Side-chain replacements in a minibinder against an inclusion body protein

The binder covers a patch of strands and loops on an inclusion body protein from Streptosporangiaceae. This surface combines exposed hydrophobic side chains, several acidic residues and the beginning of the target chain, which may be one domain of a larger protein.

Target sequence: MSEFINVLIAIDAETIVGEFGRNTDPNGPTSIPDSSNLIYMTTRQNQLGSTPGSELTINASPMDIIRWRETTLSLNSEYTGILYRFNTLAGQDLISTPVPRSVMLSEPQPNSQDPLNPTIQKISSYYWECEVLDTGTVTYNFSFMILNHKGEKQGYYCWDPFINIQP

Starting design, a 79-residue helical minibinder: SLDEKILRKYLAEMKEIIENAGPDFDAAFKAFVALYKEVMKIGKGMGEKGKPYIEEADKLRPQIFAKGRMLQALAEAAQ

Modelled complex:
Amino acid sequence: MSEFINVLIAIDAETIVGEFGRNTDPNGPTSIPDSSNLIYMTTRQNQLGSTPGSELTINASPMDIIRWRETTLSLNSEYTGILYRFNTLAGQDLISTPVPRSVMLSEPQPNSQDPLNPTIQKISSYYWECEVLDTGTVTYNFSFMILNHKGEKQGYYCWDPFINIQP
Amino acid sequence: SLDEKILRKYLAEMKEIIENAGPDFDAAFKAFVALYKEVMKIGKGMGEKGKPYIEEADKLRPQIFAKGRMLQALAEAAQ
Repeated sequence: MSEFINVLIAIDAETIVGEFGRNTDPNGPTSIPDSSNLIYMTTRQNQLGSTPGSELTINASPMDIIRWRETTLSLNSEYTGILYRFNTLAGQDLISTPVPRSVMLSEPQPNSQDPLNPTIQKISSYYWECEVLDTGTVTYNFSFMILNHKGEKQGYYCWDPFINIQP
Repeated sequence: SLDEKILRKYLAEMKEIIENAGPDFDAAFKAFVALYKEVMKIGKGMGEKGKPYIEEADKLRPQIFAKGRMLQALAEAAQ
């Protein structure tokens, strides 16, 4: 059975900018170590192959589709984080090349004047997507940039999570 | 070339799997992936000459996934 695996990524952008410098080269992003606890990945309970965190292992099966979306712990207010590059480090034949997608979705949206009565609005959704092809383990590097509320780039960063693919 | 002949054969087989896949979709999917991996391997080894074959395989790949979702939806509607 094909499933969608939707991964949420929460980024502590404020701490990263303050402690890890302001690398200006998108081709050489600064690696964020797992021990810093500055990147938190999670998904549905039955899709977790490890404890949620920066080195989350996703449990997938062939025919699944994986999607990743990021946000910051400022809720993209003071800082915005944007995923811009996926590099497969091992297992590149086990998945298709992940690509960014922008889609328009009709979704209930909050109504601050009347929280019990949301309205359906079309919103854009940005995520990275790949198709799962075969069993094995994928190791990958995901890169992101951080911008402030004025759109000024603060730096380029990356980290290394995992995918475990079983029948 | 021999490599191009092999690639055209594999791509044709991939198309036929998409068209004919039915109740045993898992077997069809595995056969498709095996061919896909061979096209990628041979095509990458051919440099620029392999690119059109790689691109064709990449166009077919989403189609087997769409076929699987369609068959899954039909099976769920029938229960």

Structures and outcomes alike are computed, not measured, with each effect drawn from a comparison of predicted interfaces. Every round begins from the best design so far and is judged against it. Residues belong to the binder unless assigned to the target.

1. In helix 2, D26 grazes target M63 and V33 rests on target L133. Will D26R/V33T let the binder engage the target more strongly in the model? No, much less strongly, so the starting design stays. R26 packs on target M63, and T33 still meets target L133. The contacts do not explain the loss, though a hydroxyl beside leucine or the reversed charge may be unfavorable.

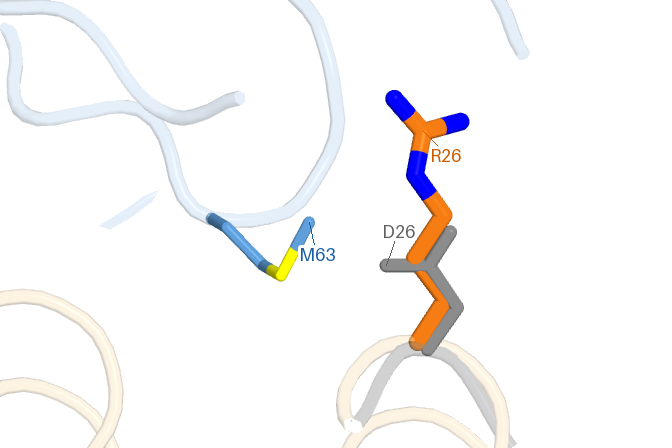
D26R beside target M63, with the old side chain gray, the new one orange and target residues blue. Dashes in these pictures mark polar contacts in a single prediction; a bond that most other predictions lack is treated as absent in the text.

2. In helix 3, F65 lies against target M63, I65, E131 and L133, while E76 brushes target M1. Does F65M/E76M weaken or strengthen the predicted grip? It weakens it, and the pair is dropped. M65 no longer reaches target L133, and M76 has no steady partner. A flexible methionine probably covers this patch less fully than a broad ring.

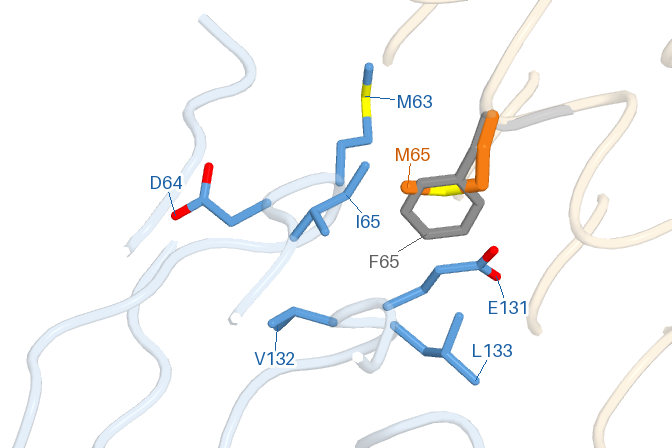
F65M with target M63, I65, E131 and L133.

3. F29, in helix 2, sits on target P62, M63 and L133, sharing the latter two with F65. Is the F29W/F65H variant predicted to bind more strongly? No, it appears to bind far more weakly and is discarded. The model cannot place it reliably. Tryptophan may crowd the site, or histidine may be too polar for it.

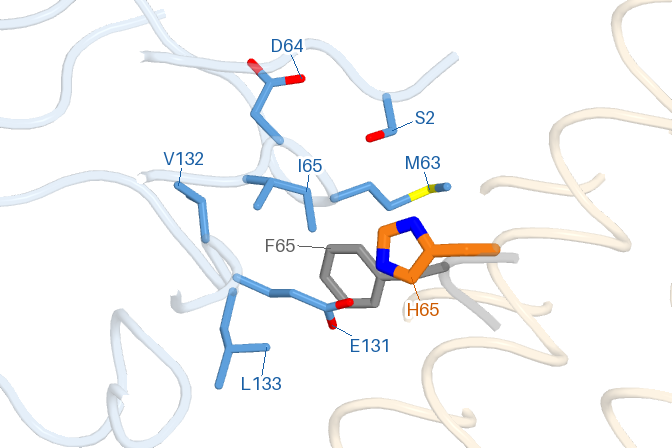
F65H with target M63, I65, E131 and L133.

4. R61, in helix 3, packs on target S96, E131 and L133 and forms a salt bridge with that glutamate. F29 covers the hydrophobic patch, while P62 and E76 skim target E131 and M1, respectively. If F29Y/R61H/P62N/E76P were made, would it be expected to lose grip? Yes, its grip would loosen greatly, and it is set aside. No dependable binding arrangement emerges. Possible causes include a buried tyrosine hydroxyl, a lost charge pair and a new proline disturbing helix 3.

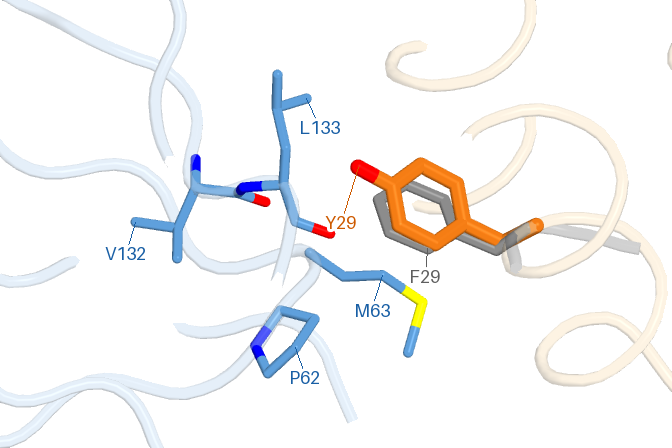
F29Y, laid onto the earlier design's pose, with target P62, M63 and L133.

5. D26 and P62 lightly touch target M63 and E131, respectively, while V33 and F65 share target L133. Is D26E/V33A/P62S/F65K tolerated without loss of predicted affinity? No, much is lost, and the starting design remains. The variant's position on the target is uncertain. Alanine offers less packing surface, and lysine likely brings charge into a largely nonpolar site.

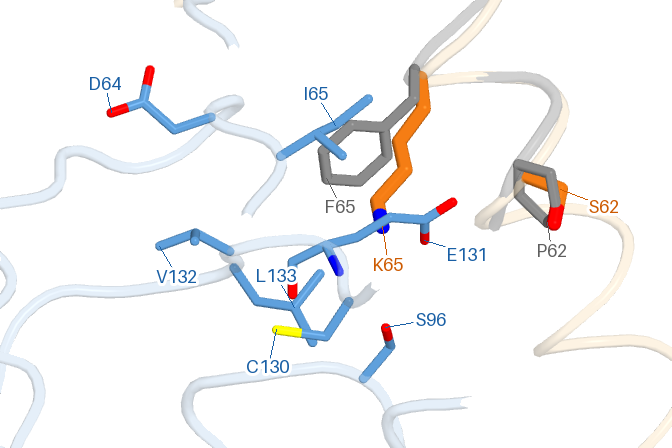
F65K and P62S, laid onto the earlier design's pose, with target I65, S96, E131 and L133.

6. Farther along helix 3, R69 leans on target F4, while Q72 packs on target M1 and hydrogen-bonds to the backbone of target S2. Will R69F/Q72K give stronger predicted engagement? Yes, and this becomes the best design so far. F69 spreads across target S2, E3, F4 and I65. K72 keeps the hydrogen bond, packs on target S2 and forms a salt bridge with target E3. Elsewhere, F65 gains target V132, and K37 stops packing on target D134 but keeps their salt bridge. Both the wider ring contact and the new charge pair plausibly help, though this round cannot separate them.

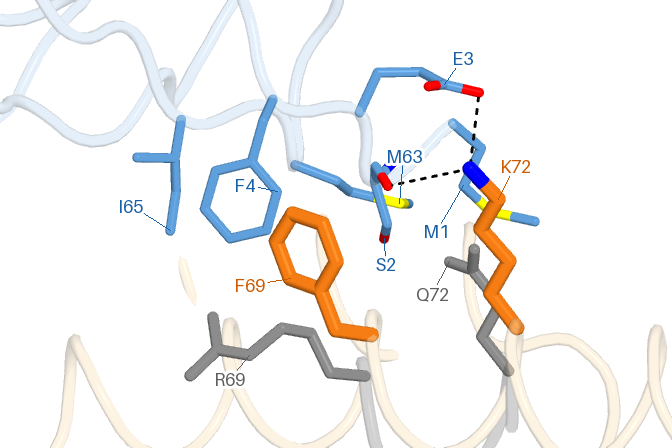
R69F and Q72K with target M1, S2, E3, F4 and I65.

7. P23 lies in a loop without steady target contact. D26 now packs on target M63, V33 on target L133, and F69 on target S2, E3, F4 and I65. Does P23D/D26R/V33I/F69Q weaken or strengthen the modelled grip? It weakens it, so the round 6 design stays. D23 remains uninvolved, and R26 and I33 keep their partners. Q69 hydrogen-bonds to target S2 and packs only on target F4, while K37 stops packing on target D93. The hydrogen bond may be poor compensation for the ring's coverage.

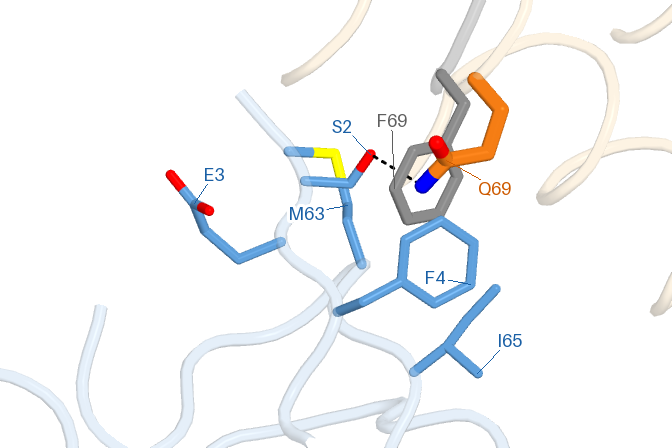
F69Q with target S2, E3, F4 and I65.

8. F29 and F65 flank target M63 and L133. K37, in helix 2, forms salt bridges with target D93 and D134, as K72 does with target E3. Is F29W/K37E/F65W/K72R predicted to bind more strongly? No, it appears far weaker and is not kept. The model finds no convincing placement. E37 would probably repel the target's aspartates, and the larger rings may compete for space.

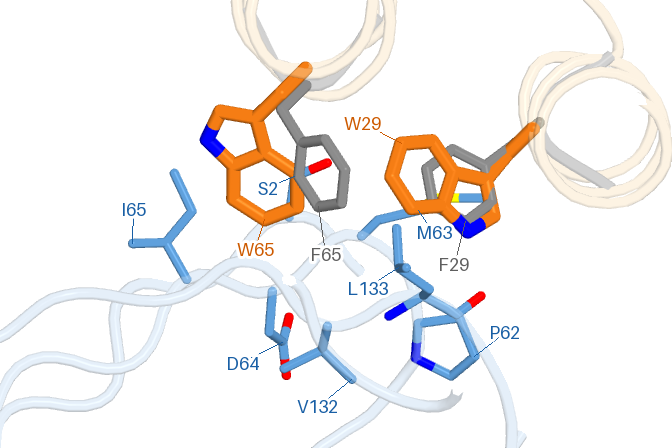
F65W and F29W, laid onto the earlier design's pose, with target P62, M63, I65 and L133.

9. L2 in helix 1, and I54 and L74 in helix 3, make no steady target contact, while D26 rests on target M63. If L2E/D26N/I54A/L74E were made, would its predicted grip loosen? No, it would tighten, and all four replacements carry forward. N26 still packs on target M63, and the others stay off the interface, so the contacts leave the gain unexplained. Removing a charge beside methionine could help, as could changes within the binder itself.

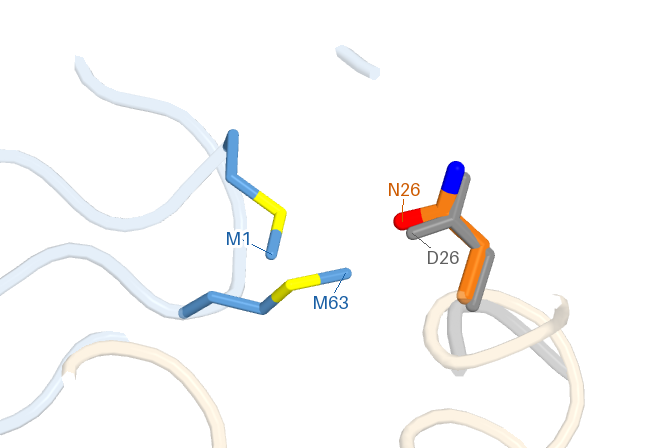
D26N with target M1 and M63.

10. K9, in helix 1, and P23 are off the interface. V33 meets target L133, and K72 now engages target M1, S2 and E3. Is K9E/P23E/V33I/K72Q tolerated without loss of computed affinity? No, the loss is large, and the round 9 design stays. E9 and E23 make no steady contact, and I33 keeps target L133. Q72 retains the backbone hydrogen bond but not the salt bridge, and K37 loses hold of target D93. Weaker charge pairing at both sites is a likely contributor.

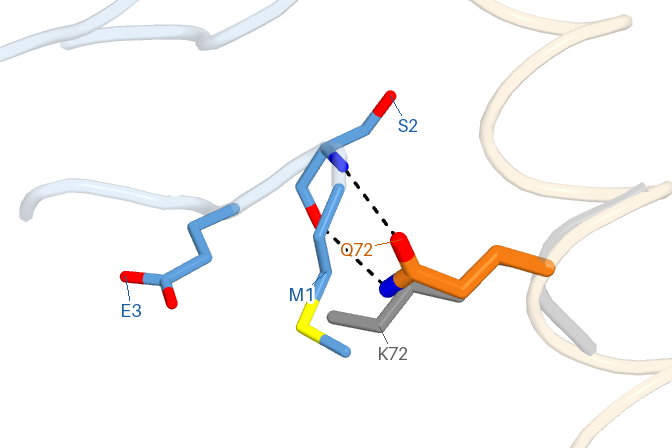
K72Q with target M1, S2 and E3.

11. V33 packs on target L133, which Y36 in helix 2 now only grazes. F69 covers target S2, E3, F4 and I65, and L71 has no steady partner. Will V33I/Y36S/F69Y/L71M engage the target more strongly in the prediction? No, much less strongly, and it is dropped. I33 keeps its contact, S36 has none, M71 brushes target M1, and Y69 retains only target F4. Packing also disappears between K37 and target D93, R61 and target S96, and F65 and target V132. Such scattered losses suggest that the binder shifts, perhaps to accommodate the tyrosine hydroxyl.

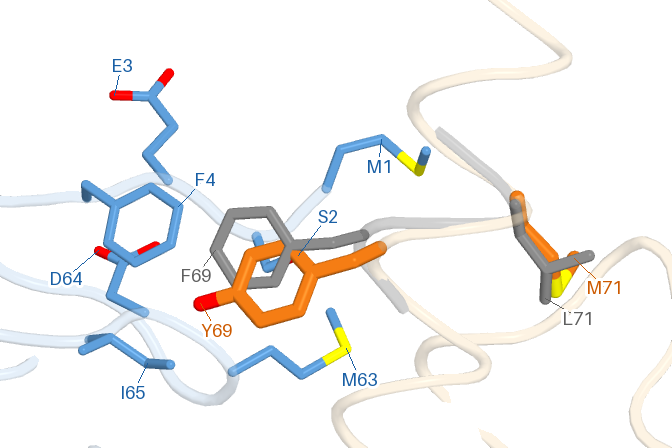
F69Y and L71M with target M1, S2, E3, F4 and I65.

12. K37 pairs with target D93 and D134, and R61 with target E131. Does K37R/R61F weaken or strengthen the expected grip? It weakens it sharply, so neither is adopted. The model cannot settle on a bound arrangement. Since R37 preserves positive charge, the lost salt bridge at 61 is the likelier cause, though arginine's shape at 37 could also matter.

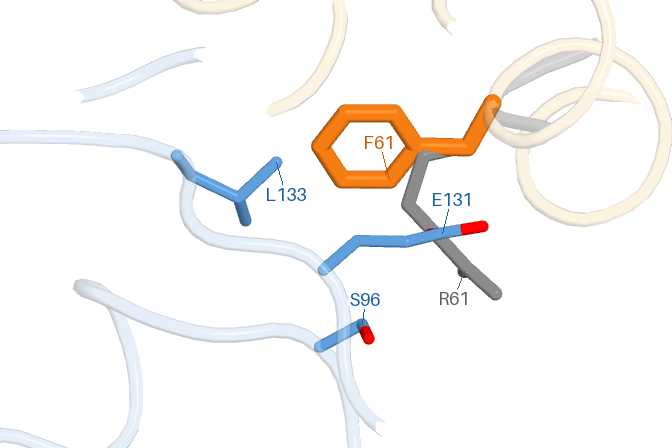
R61F, laid onto the earlier design's pose, with target S96, E131 and L133.

13. F29 packs on target P62, M63 and L133, and F69 around target F4, while K37 and R61 pair with target acids. Is F29W/K37E/R61K/F69L predicted to bind more strongly? No, it appears far weaker and is discarded, with no trustworthy placement. It shares F29W/K37E with round 8, so crowding or charge repulsion is again plausible. The effects of K61 and L69 cannot be read separately.

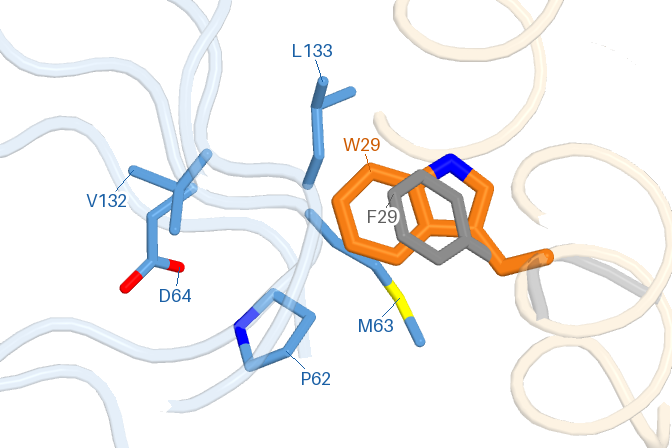
F29W, laid onto the earlier design's pose, with target P62, M63 and L133.

14. V33 sits against target L133, and P62 just reaches target E131. If V33F/P62N were made, would the modelled binder lose grip? Yes, substantially, and the pair is left behind. Where it would sit is unclear. A ring may not fit where valine does, and replacing proline could reshape helix 3.

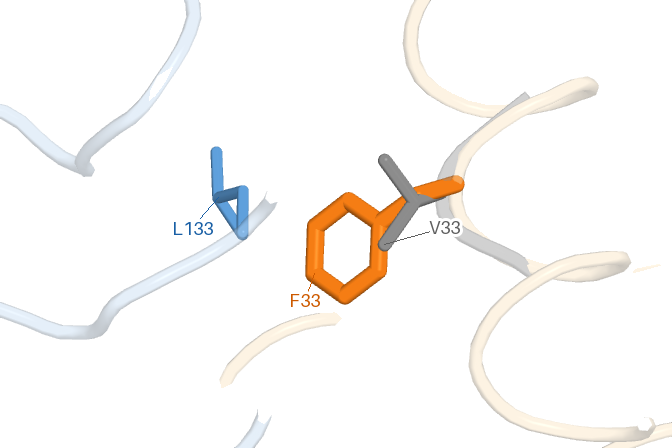
V33F, laid onto the earlier design's pose, with target L133.

15. F65 spans target M63, I65, E131, V132 and L133, while K72 holds target M1, S2 and E3. Is F65V/K72S tolerated without loss of predicted affinity? No, it falls steeply, and the round 9 design stays. V65 reaches only target I65 and E131. S72 keeps target M1 and the backbone hydrogen bond but loses the salt bridge. Both side chains seem too short for their sites, and serine also lacks the charge.

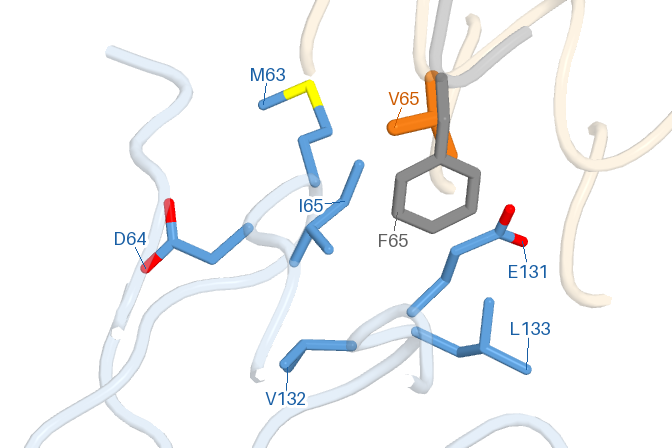
F65V with target M63, I65, E131, V132 and L133.

16. Y36 skims target L133, F69 packs around target F4, and K37 and K72 pair with target acids. Will Y36H/K37E/F69Y/K72E strengthen computed engagement? No, it becomes far weaker, and the variant is dropped. No reliable complex is predicted. The new glutamates would face target D93, D134 and E3, making repulsion a likely cause.

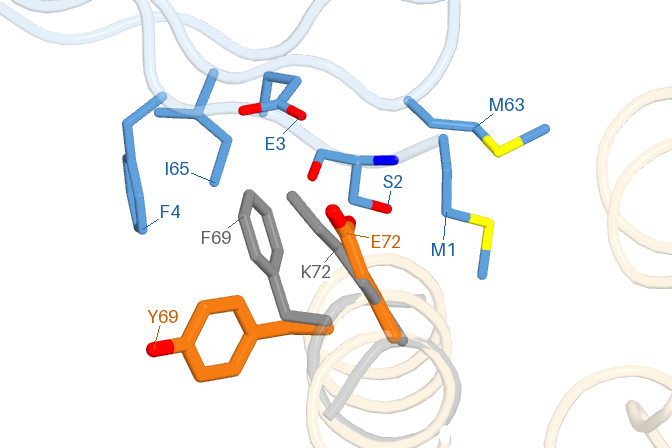
F69Y and K72E, laid onto the earlier design's pose, with target S2, E3, F4 and I65.

17. K37 and R61 form salt bridges to target D93, D134 and E131, while F65 and F69 meet at target I65. Does K37L/R61Q/F65L/F69M weaken or strengthen the predicted grip? It weakens it greatly and is not kept. The model offers no credible placement. Charge pairing and aromatic packing are removed together, and either could account for the loss.

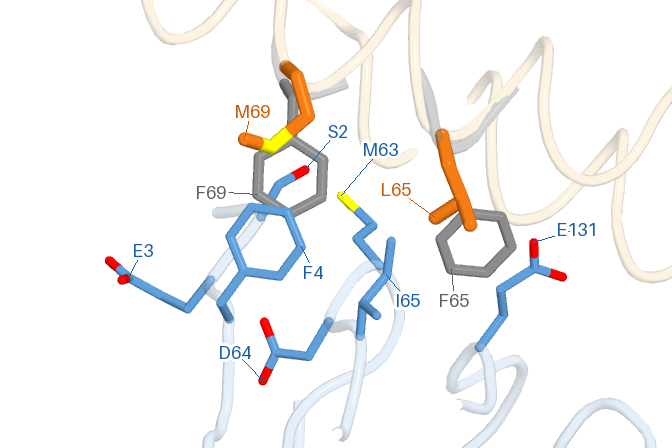
F65L and F69M, laid onto the earlier design's pose, with target F4, M63, I65 and E131.

18. In helix 3, G68 lies just within reach of target S2, and L71 makes no steady contact. Is G68Q/L71I predicted to bind more strongly? No, it appears far weaker and is set aside. Q68 packs on target M63, and I71 stays off the interface. However, F65 loses target V132, and F69 loses target S2 and E3. Glutamine may act as a wedge where glycine lets the helix lie close.

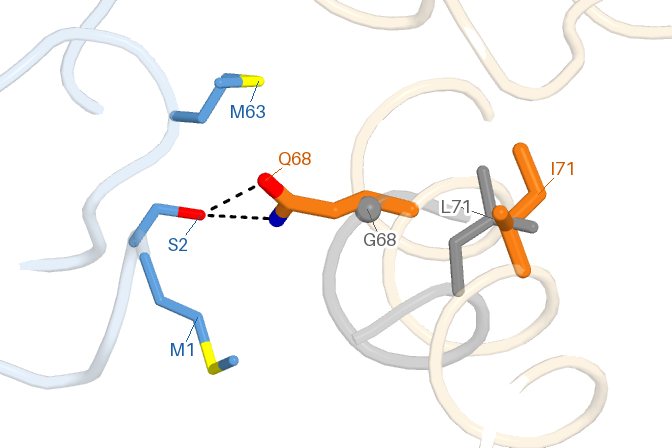
G68Q and L71I with target M1, S2 and M63.

The best design overall comes from round 9 and carries L2E/D26N/I54A/R69F/Q72K/L74E. Its modelled interface is confident, and it is predicted to bind far more strongly than the starting design.

Final sequence: SEDEKILRKYLAEMKEIIENAGPDFNAAFKAFVALYKEVMKIGKGMGEKGKPYAEEADKLRPQIFAKGFMLKAEAEAAQ

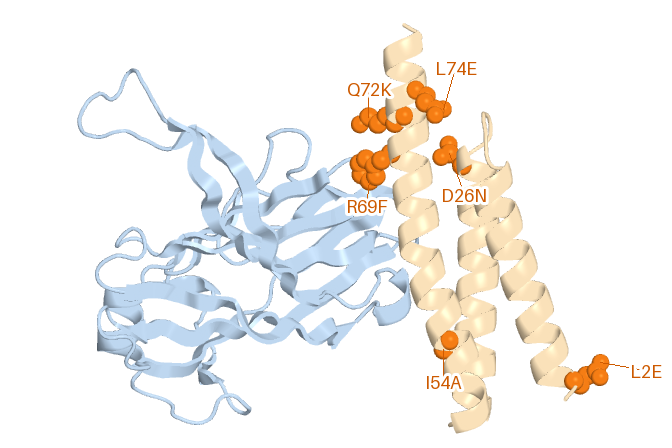
The whole final complex, with the target pale blue, the binder pale orange and side chains that differ from the start as orange spheres.

The predictions favor a hydrophobic center bordered by positive charges. Phenylalanines at binder positions 25, 29 and 65 cover the patch around target M63 and L133, supported by a compact V33 and a neutral N26. Another phenylalanine at 69 extends the packing to target F4 and I65. At the edges, K37 pairs with target D93 and D134, R61 with target E131, and K72 with target E3 while also hydrogen-bonding to the backbone of target S2.

The predictions disfavor removing or reversing these positive charges, exchanging the rings at 29, 65 and 69 for smaller, bulkier or more polar side chains, and adding bulk at 33 or 68. Because every round combines replacements, these preferences are inferred from recurring patterns and modelled contacts, and none is established for a single position.